# Mutating a minibinder against a tellurite resistance protein B-like target

The surface in question belongs to a putative tellurite resistance protein B-like protein from Chitinivorax, and the sequence used may be a single domain of it. Helices and loops meet there, mixing hydrophobic side chains with acidic and polar ones.

Target sequence: MTPLPQNSPEAMARILAMLMMADGNMDDRELELLEKLKLYDIIGLSRKQFIEVLHQYCDELEASAEQDGTIHLVDRARIDELLDTIDEPKKRLLLCAMVLDLSKADADFSEVEMAIFTHMLDHWHLTLEDLETAFAGE

The 91-residue minibinder starts as: MKKKKSKKAKKAKQEVYSSFMDFGKKKAKENKEKLKKDPNADVFDPADIDFEEIKKDLKEEFKKAGVSDEDFELFFKILKIFFLKVFNNGQ

Backbone model:
């Protein structure tokens, strides 16, 4: 994957882009949910900047497919590489909270997306209790 | 005057999406059947698809449906990726 600055808004956005692409289903509703939940503001990106990150992520998936002959929307090594670009505990908690909010707001949040979310928590050594404690009363 | 995003644009995206996924599944199934009969059969190869020509043809239709050029570019990238995934899964 193209390197992004550690803990950058773009690095956080790329993890969300990966999640949105993971179930193999194209749905404008998730982009609308990001705006409705004010997640662009929380990340510190405009909608236009998020769409640019999504474009770049798509280009990188295509480049990977040309090398190994297939597209892997869910790839453990790529997921872990992306997750490792966020190492600040507060930003890890924030990103997991955003994914949890998406899962609650999106009735069609898939088993694949939930599995990735569970993996994010495990990879970063977080639990749902940690999120509840960090954001209680919000 | 603010232009509203129309149901027309969403419907056009869904119809093209469904059509491409169905085509990918069909070609993957045909390839699988051909290769069962003859391992050296001439099979459909996605590399032979002129995606730029298809993109050019779709762009004008989507503009008429109220899809901005920027939204169309993203839609088409995602369409191509999901097509290739569906084709590869069906072989």
């Amino acid at each position: 994957m193209t390197p992004l600055p550690q803990n950058s808004p773009e690095a956080m956005a790329r993890i969300l882009a990966m999640l949105m692409m993971a179930d193999g289903n194209m749905d404008d509703r998730e982009l609308e949910l990001l705006e409705k939940l004010k997640l662009y503001d929380i990340i510190g990106l405009s909608r236009k900047q998020f769409i640019e990150v999504l474009h770049q992520y798509c280009d990188e998936l295509e480049a990977s497919a040309e090398q190994d002959g297939t597209i892997h929307l869910v790839d453990r090594a790529r997921i872990d590489e992306l997750l490792d670009t966020i190492d600040e505990p507060k930003k890890r908690l924030l990103l997991c909270a955003m994914v949890l909010d998406l899962s609650k707001a999106d009735a069609d949040f898939s088993e694949v997306e939930m599995a990735i979310f569970t993996h994010m928590l495990d990879h970063w050594h977080l639990t749902l209790e940690d999120l509840e404690t960090a954001f209680a009363g919000e | 005057m603010k232009k509203k995003k129309s149901k027309k644009a969403k419907k056009a995206k869904q119809e093209v999406y469904s059509s491409f996924m169905d085509f990918g599944k069909k070609k993957a199934k045909e390839n699988k059947e051909k290769l069962k009969k003859d391992p050296n059969a001439d099979v459909f190869d996605p590399a032979d698809i002129d995606f730029e020509e298809i993109k050019k043809d779709l762009k004008e239709e989507f503009k008429k449906a109220g899809v901005s050029d920027e939204d169309f570019e993203l839609f088409f990238k995602i369409l191509k990726i999901f097509f290739l995934k569906v084709f590869n899964n069906g072989q």

Every structure and binding change here is a computational prediction, not an experimental observation. Each mutant is built from the best design so far, the incumbent, and compared with it. The first incumbent is the starting design, which the model cannot place reliably on the target. Target residues are labelled as such, and all others belong to the binder.

## Valine in place of Ile81

Next to the incumbent, the Val81 mutant is predicted to bind worse. The mutation trims a methyl group from a hydrophobic side chain in the binder's third helix. Neither design has a dependable pose, so contacts cannot explain the loss.

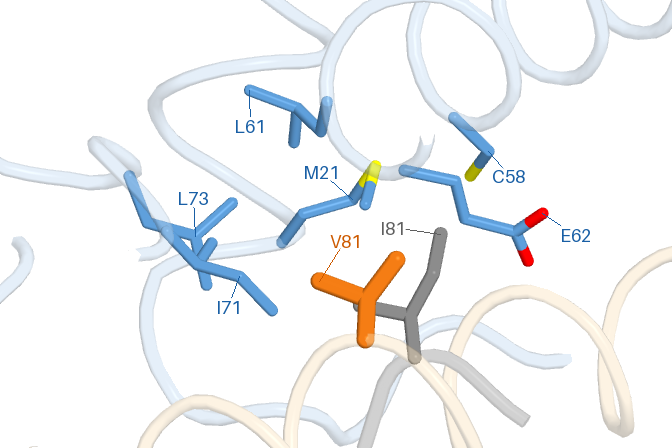
Valine in place of Ile81 near target Met21, Cys58 and Ile71, with the old side chain gray, the new one orange and target residues blue. In every panel, a dashed line is a polar contact in that particular model; the description keeps to bonds found in a majority of the models.

## Asparagine in place of Lys5, threonine in place of Lys80

What is modelled here is Asn5 with Thr80, and the pair appears to impair binding. The first and third helices each give up a positive charge. That might matter against an acidic target, but the binder's placement remains uncertain.

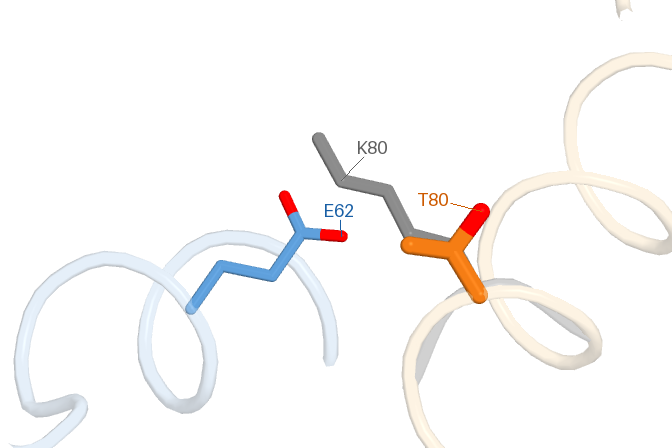
Threonine in place of Lys80, with target Glu62.

## Arginine in place of Lys80, asparagine in place of Phe82

Arg80 with Asn82 seems to diminish predicted affinity. In the third helix, arginine preserves the charge while asparagine swaps an aromatic ring for a small polar amide. The second change is more drastic, but their effects cannot be separated.

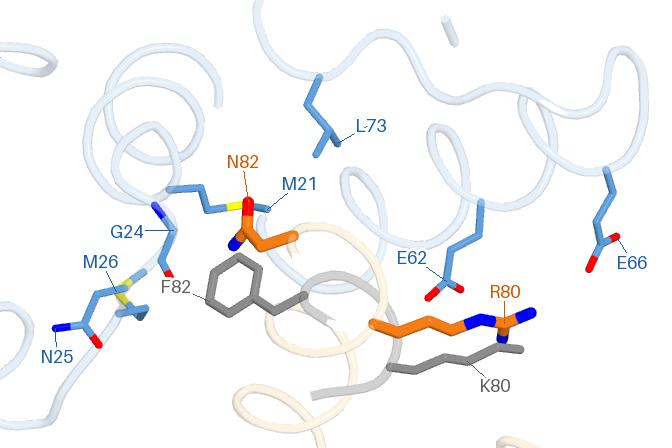
Arginine in place of Lys80 and asparagine in place of Phe82, with target Met21, Met26, Glu62 and Leu73.

## Phenylalanine in place of Lys13, serine in place of Lys77

Against the incumbent, the mutant with Phe13 and Ser77 is expected to bind less well. Long, charged side chains give way to a ring in the first helix and a short hydroxyl side chain in the third. No trustworthy pose emerges to show why.

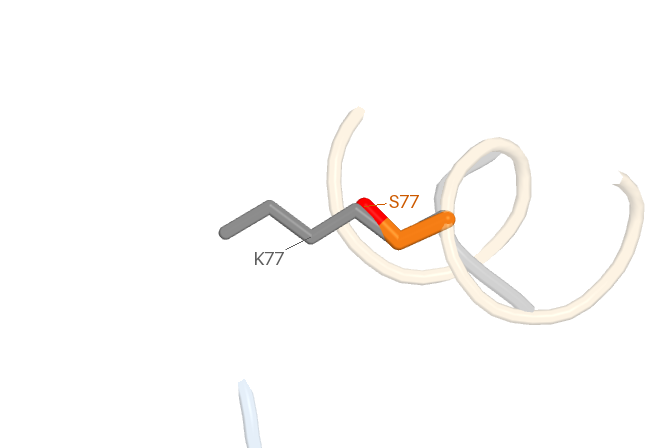
Serine in place of Lys77, with the old binder laid onto the new pose and no target residue close enough to draw.

## Tyrosine in place of Ile81, methionine in place of Phe82

Modelled together, Tyr81 and Met82 appear to impair binding. One position in the third helix gains a bulky ring while its neighbour loses one. The model still cannot settle the binder on the target.

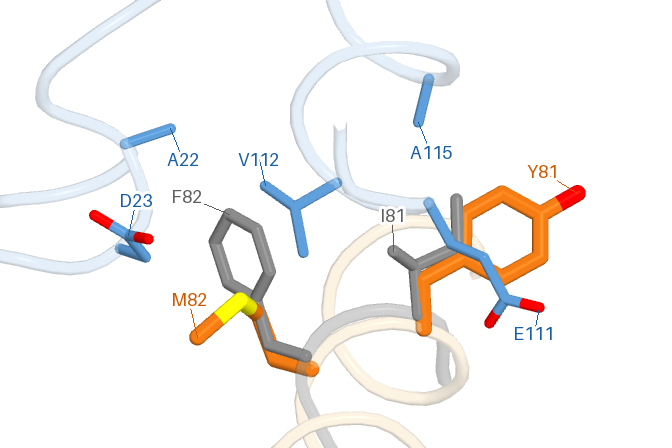
Tyrosine in place of Ile81 and methionine in place of Phe82, with the old binder laid onto the new pose and target Ala22, Asp23 and Val112 drawn.

## Phenylalanine in place of Glu73, valine in place of Ile81

Phe73 with Val81 seems to lower computed affinity. Trading an acid for a hydrophobic ring in the third helix does not rescue the valine mutant, and the pose stays unresolved.

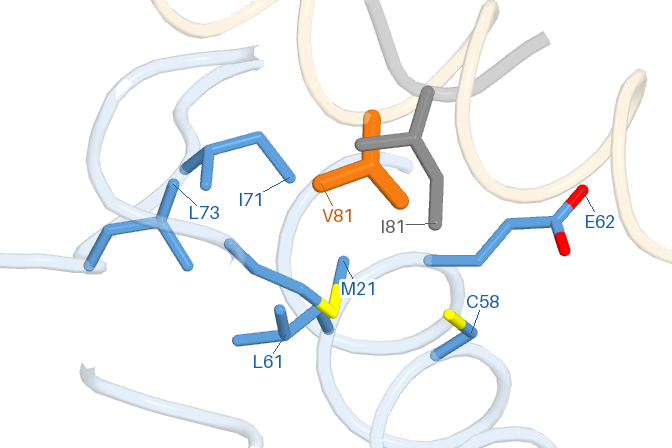
Valine in place of Ile81, with target Met21, Cys58, Leu61 and Ile71.

## Alanine in place of Lys10

Next to the incumbent, the Ala10 mutant is predicted to bind about equally well. Alanine suits the first helix but makes no lasting contact with the target, and the mutation is not kept.

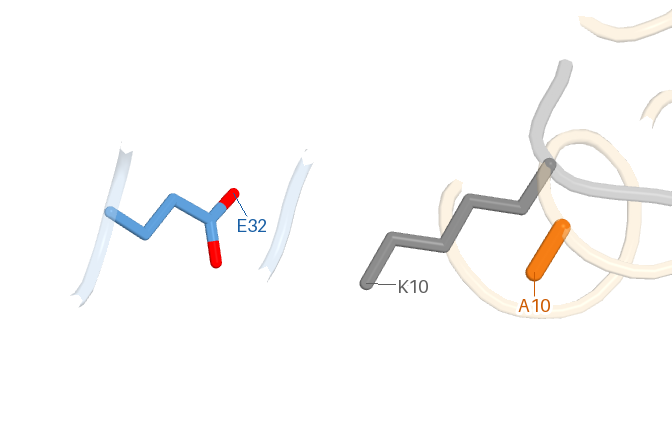
Alanine in place of Lys10, with target Glu32.

## Tyrosine in place of Lys13, leucine in place of Phe82

The model now has Tyr13 and Leu82, which appear to weaken binding. The first helix trades a charge for a ring, while position 82 stays hydrophobic but loses its flat face. There is no reliable interface to interpret.

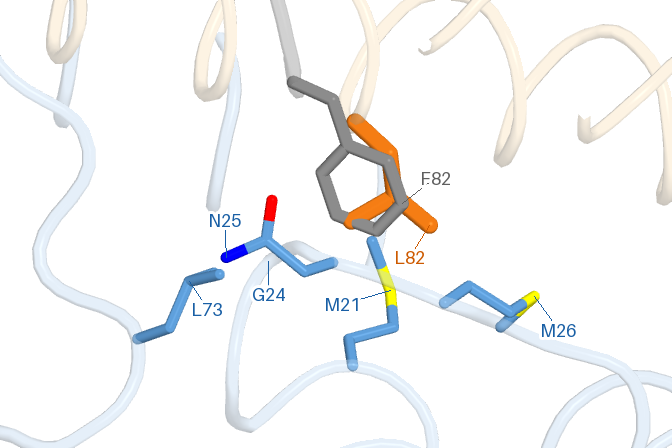
Leucine in place of Phe82, with target Met21, Met26 and Leu73.

## Tryptophan in place of Tyr17, leucine in place of Phe82

Trp17 with Leu82 seems to diminish predicted affinity. Tryptophan enlarges the ring in the first helix and removes a hydroxyl. Leu82 is common to this mutant and the previous one, but without a firm pose or a single mutant it is only a suspect.

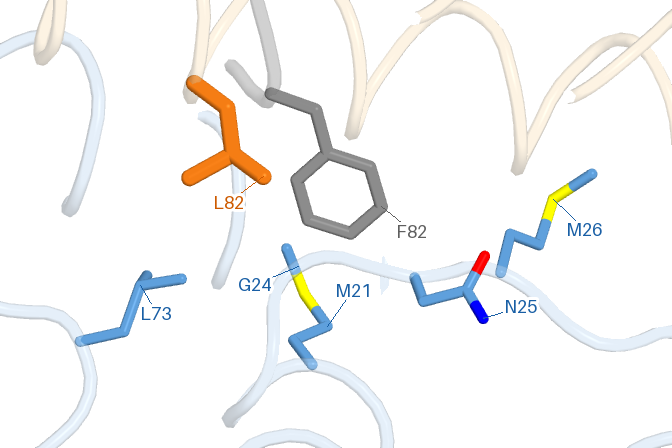
Leucine in place of Phe82, beside target Gly24, Asn25 and Met26.

## Lysine in place of Ile78

Compared with the incumbent, the Lys78 mutant is predicted to bind better. The model now places the binder with confidence, and the lysine, in the third helix, rests against target Met21 and Met26. Lysine's hydrocarbon stem can cover methionines while its charged tip stays exposed, which plausibly suits a hydrophobic patch bordered by acids. This mutant becomes the incumbent.

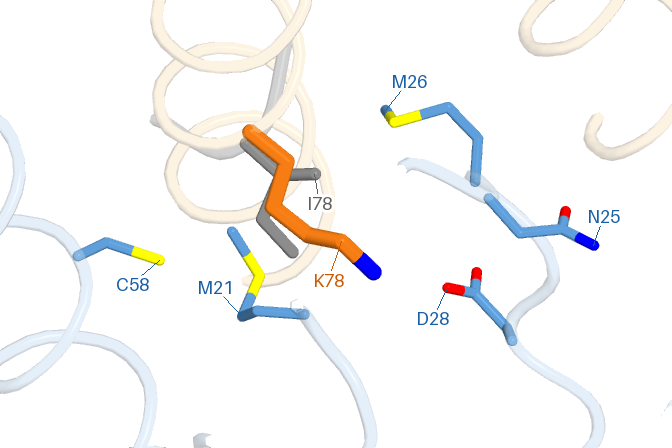
Lysine in place of Ile78, with target Met21, Met26 and Asp28.

## Threonine in place of Lys2, lysine in place of Asp45, serine in place of Lys85

What is modelled is Thr2, Lys45 and Ser85 together, and they appear to enhance binding greatly. Position 2, in the first helix, and position 45, in a loop, have no persistent target contact before or after. Ser85, in the third helix, touches target Leu73 as the lysine did.

The gains lie nearby: Leu84 forms a backbone-to-backbone hydrogen bond with target Ile71, and Asn88 leans on target His72. A smaller residue at 85 may let the helix approach this target loop, and reversing the charge at 45 may suit the acidic surface. No mutation can be credited alone, and all three are carried forward.

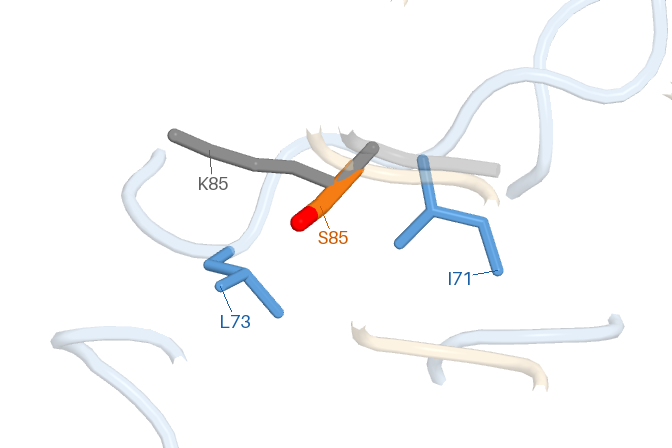
Serine in place of Lys85, with target Ile71 and Leu73.

## Valine in place of Ile81, lysine in place of Leu84

Val81 with Lys84 seems to enhance predicted affinity. Valine keeps the isoleucine's contacts with target Met21, Cys58, Glu62 and Ile71, giving up target Leu61. Lys84 retains the leucine's packing and backbone hydrogen bond with target Ile71, reaches target Gly69 and Glu62, and forms a salt bridge with that glutamate. In the binder's loop, Lys45 and Pro46 now meet target Asp68, and Pro46 also meets target Gly69.

The salt bridge is a plausible source of the gain, though Lys84 is not tested alone. Val81 was unfavourable in the starting design, so a mutation has to be judged in its context. Both join the incumbent.

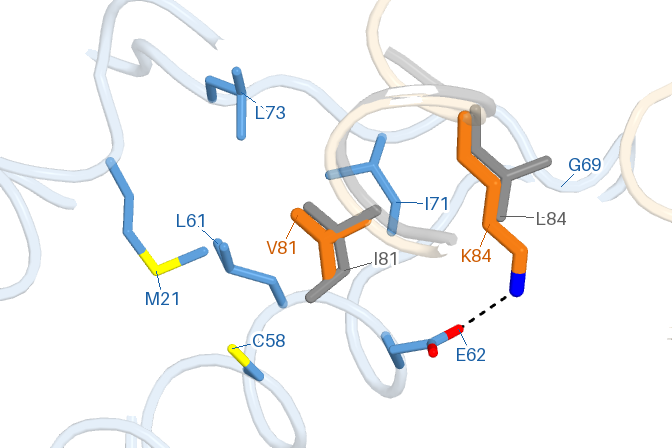
Valine in place of Ile81 and lysine in place of Leu84, with target Met21, Cys58, Glu62 and Ile71.

## Leucine in place of Lys77

Next to the incumbent, the Leu77 mutant is predicted to bind far worse. Lys77 lies against target His55 and Cys58, hydrogen bonds to the histidine and forms a salt bridge with target Asp59. Leucine keeps only the packing. Farther away, Tyr17 stops packing against target Asn25, as does Asn88 against target Thr70, suggesting a disturbance across the interface. Lys77 stays.

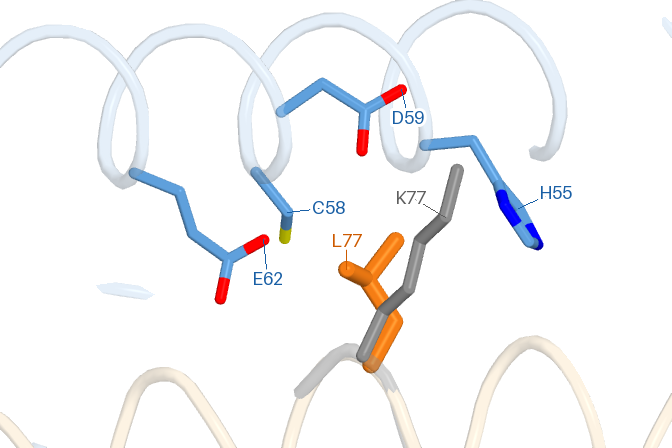
Leucine in place of Lys77, with target His55, Cys58 and Asp59.

## Arginine in place of Lys13, glutamate in place of Ser19

Modelled as a pair, Arg13 and Glu19 appear to impair binding severely. Lys13 only grazes target Asp28, whereas arginine forms a salt bridge with it. Position 19 stays off the target either way. Meanwhile Tyr17, Pro46 and Lys84 lose their packing on target Asn25, Asp68 and Gly69, respectively. A new salt bridge does not guarantee a better design, and it is unclear which mutation causes these losses.

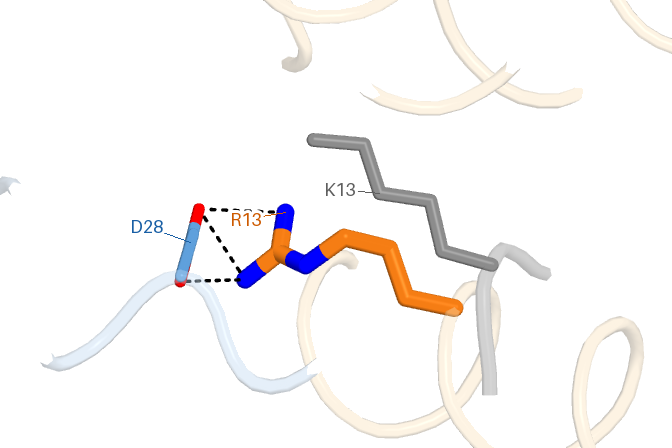
Arginine in place of Lys13, with target Asp28.

## Methionine in place of Lys77

Met77 seems to leave predicted affinity about intact. Like leucine, it keeps the packing on target His55 and Cys58 and forfeits the hydrogen bond and salt bridge, so losing those cannot by itself explain leucine's large penalty. Elsewhere, only the contact between Lys84 and target Gly69 goes. Shape may be what counts, since methionine and lysine are flexible and unbranched while leucine forks. With no clear gain, the incumbent stands.

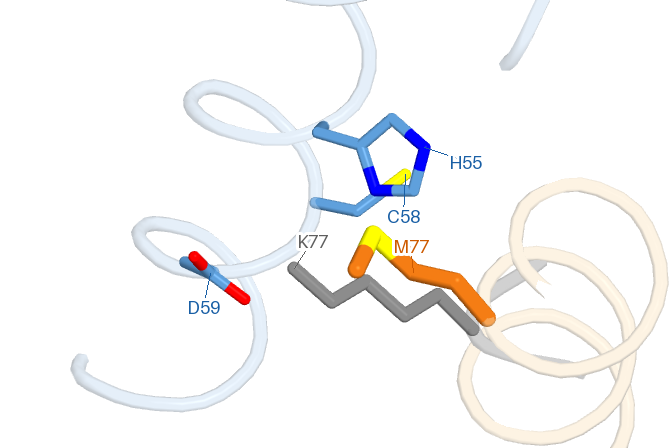
Methionine in place of Lys77, with target His55, Cys58 and Asp59.

## Leucine in place of Asn88

Against the incumbent, the Leu88 mutant is expected to bind worse. Asn88, late in the third helix, touches target Thr70 and His72 and hydrogen bonds to the histidine. Leucine cannot make that bond and lies against target Gly69 and Thr70 instead.

The binder seems to shift. Lys10 and Asp71 gain salt bridges with target Asp27 and Arg47, and Glu70 meets target Ile51, but Tyr17 loses its packing on target Asn25, and Lys45 and Pro46 leave target Asp68. The asparagine may help hold the binder in register, and it stays.

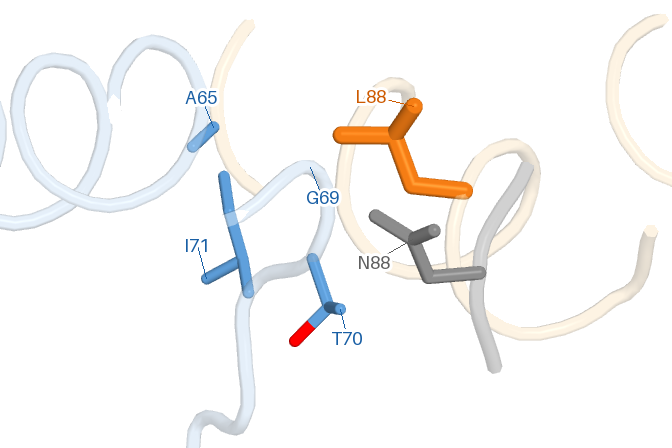
Leucine in place of Asn88, with the old binder laid onto the new pose and target Gly69, Thr70 and Ile71 drawn.

## Serine in place of Lys77, phenylalanine in place of Ser85

What is modelled here is Ser77 with Phe85, and binding appears to suffer greatly. Serine still hydrogen bonds to target His55 and touches target Cys58, but loses the packing on the histidine and the salt bridge to target Asp59. Phe85 contacts target Leu73, as serine did.

Much as with Leu88, new contacts form at Lys10, Glu70 and Asp71, while packing on target Asn25 and Asp68 is lost. Too little side chain at 77, too much at 85, or both could be responsible.

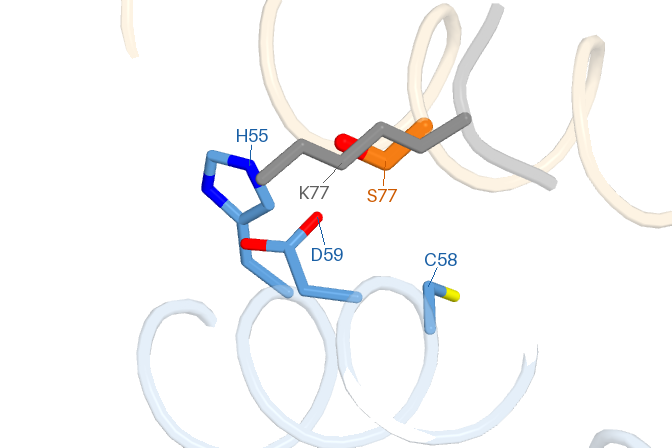
Serine in place of Lys77, with target His55, Cys58 and Asp59.

## Tyrosine in place of Ala47, leucine in place of Phe82, glycine in place of Ser85

Tyr47, Leu82 and Gly85 together seem to diminish predicted affinity sharply, and the model can no longer place the binder reliably. In the incumbent, Ala47 nestles against target Asp68 with a backbone-to-backbone hydrogen bond. Phe82 covers target Met21, Gly24, Asn25, Met26 and Leu73, and Ser85 adjoins that leucine. Tyrosine might crowd the loop, leucine might underfill the patch, and glycine might loosen the helix, but their shares are unknown.

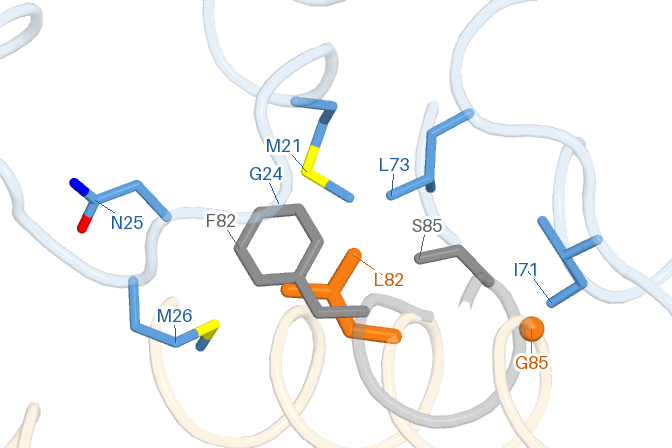
Leucine in place of Phe82 and glycine in place of Ser85, with target Met21, Met26, Ile71 and Leu73.

## The resulting design

The best design overall carries Thr2, Lys45, Lys78, Val81, Lys84 and Ser85. It has a confidently modelled interface and is predicted to bind far better than the starting design.

Final sequence: MTKKKSKKAKKAKQEVYSSFMDFGKKKAKENKEKLKKDPNADVFKPADIDFEEIKKDLKEEFKKAGVSDEDFELFFKKLKVFFKSVFNNGQ

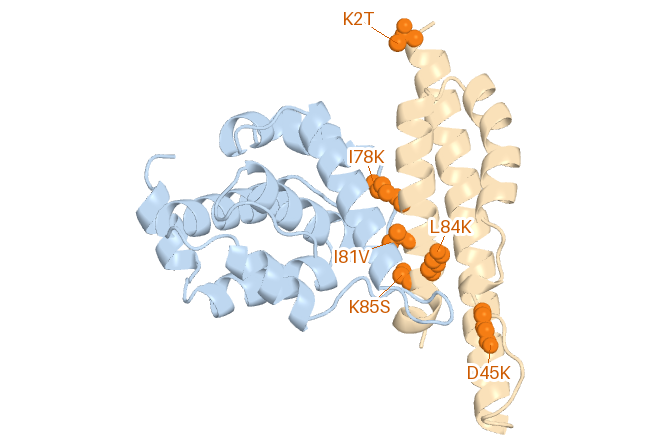
The whole final complex, with the target pale blue, the binder pale orange and side chains that differ from the start as orange spheres.

## What this target wants from a binder

The predictions favour a helix that lays hydrophobic side chains over target Met21, Met26, Cys58, Ile71 and Leu73. Val81 and Phe82 form the centre, supported by Phe75 on target Met26 and Leu74 on target Leu54 and His55. Every mutant lacking Phe82 fares worse, although each carries other mutations too.

Around that centre, the model favours long side chains with positive tips. Lys78 covers the methionines and, in the final design, pairs with target Glu30, while Lys80 and Lys84 pair with target Glu62. Position 77 seems to need length and flexibility more than charge, accepting lysine or methionine.

At the edges, the preferred design has a small Ser85, a hydrogen bond from Asn88 to target His72, and backbone bonds from Ala47 and Lys84 to target Asp68 and Ile71. Tyr17 hydrogen bonds to target Asn25 and the backbone of target Gly24 and Met26.

The predictions argue against leucine at 77 or 88 and, less certainly, against bulk at 47 or 85. They also disfavour new peripheral salt bridges that come at the expense of packing on target Asn25 and Asp68.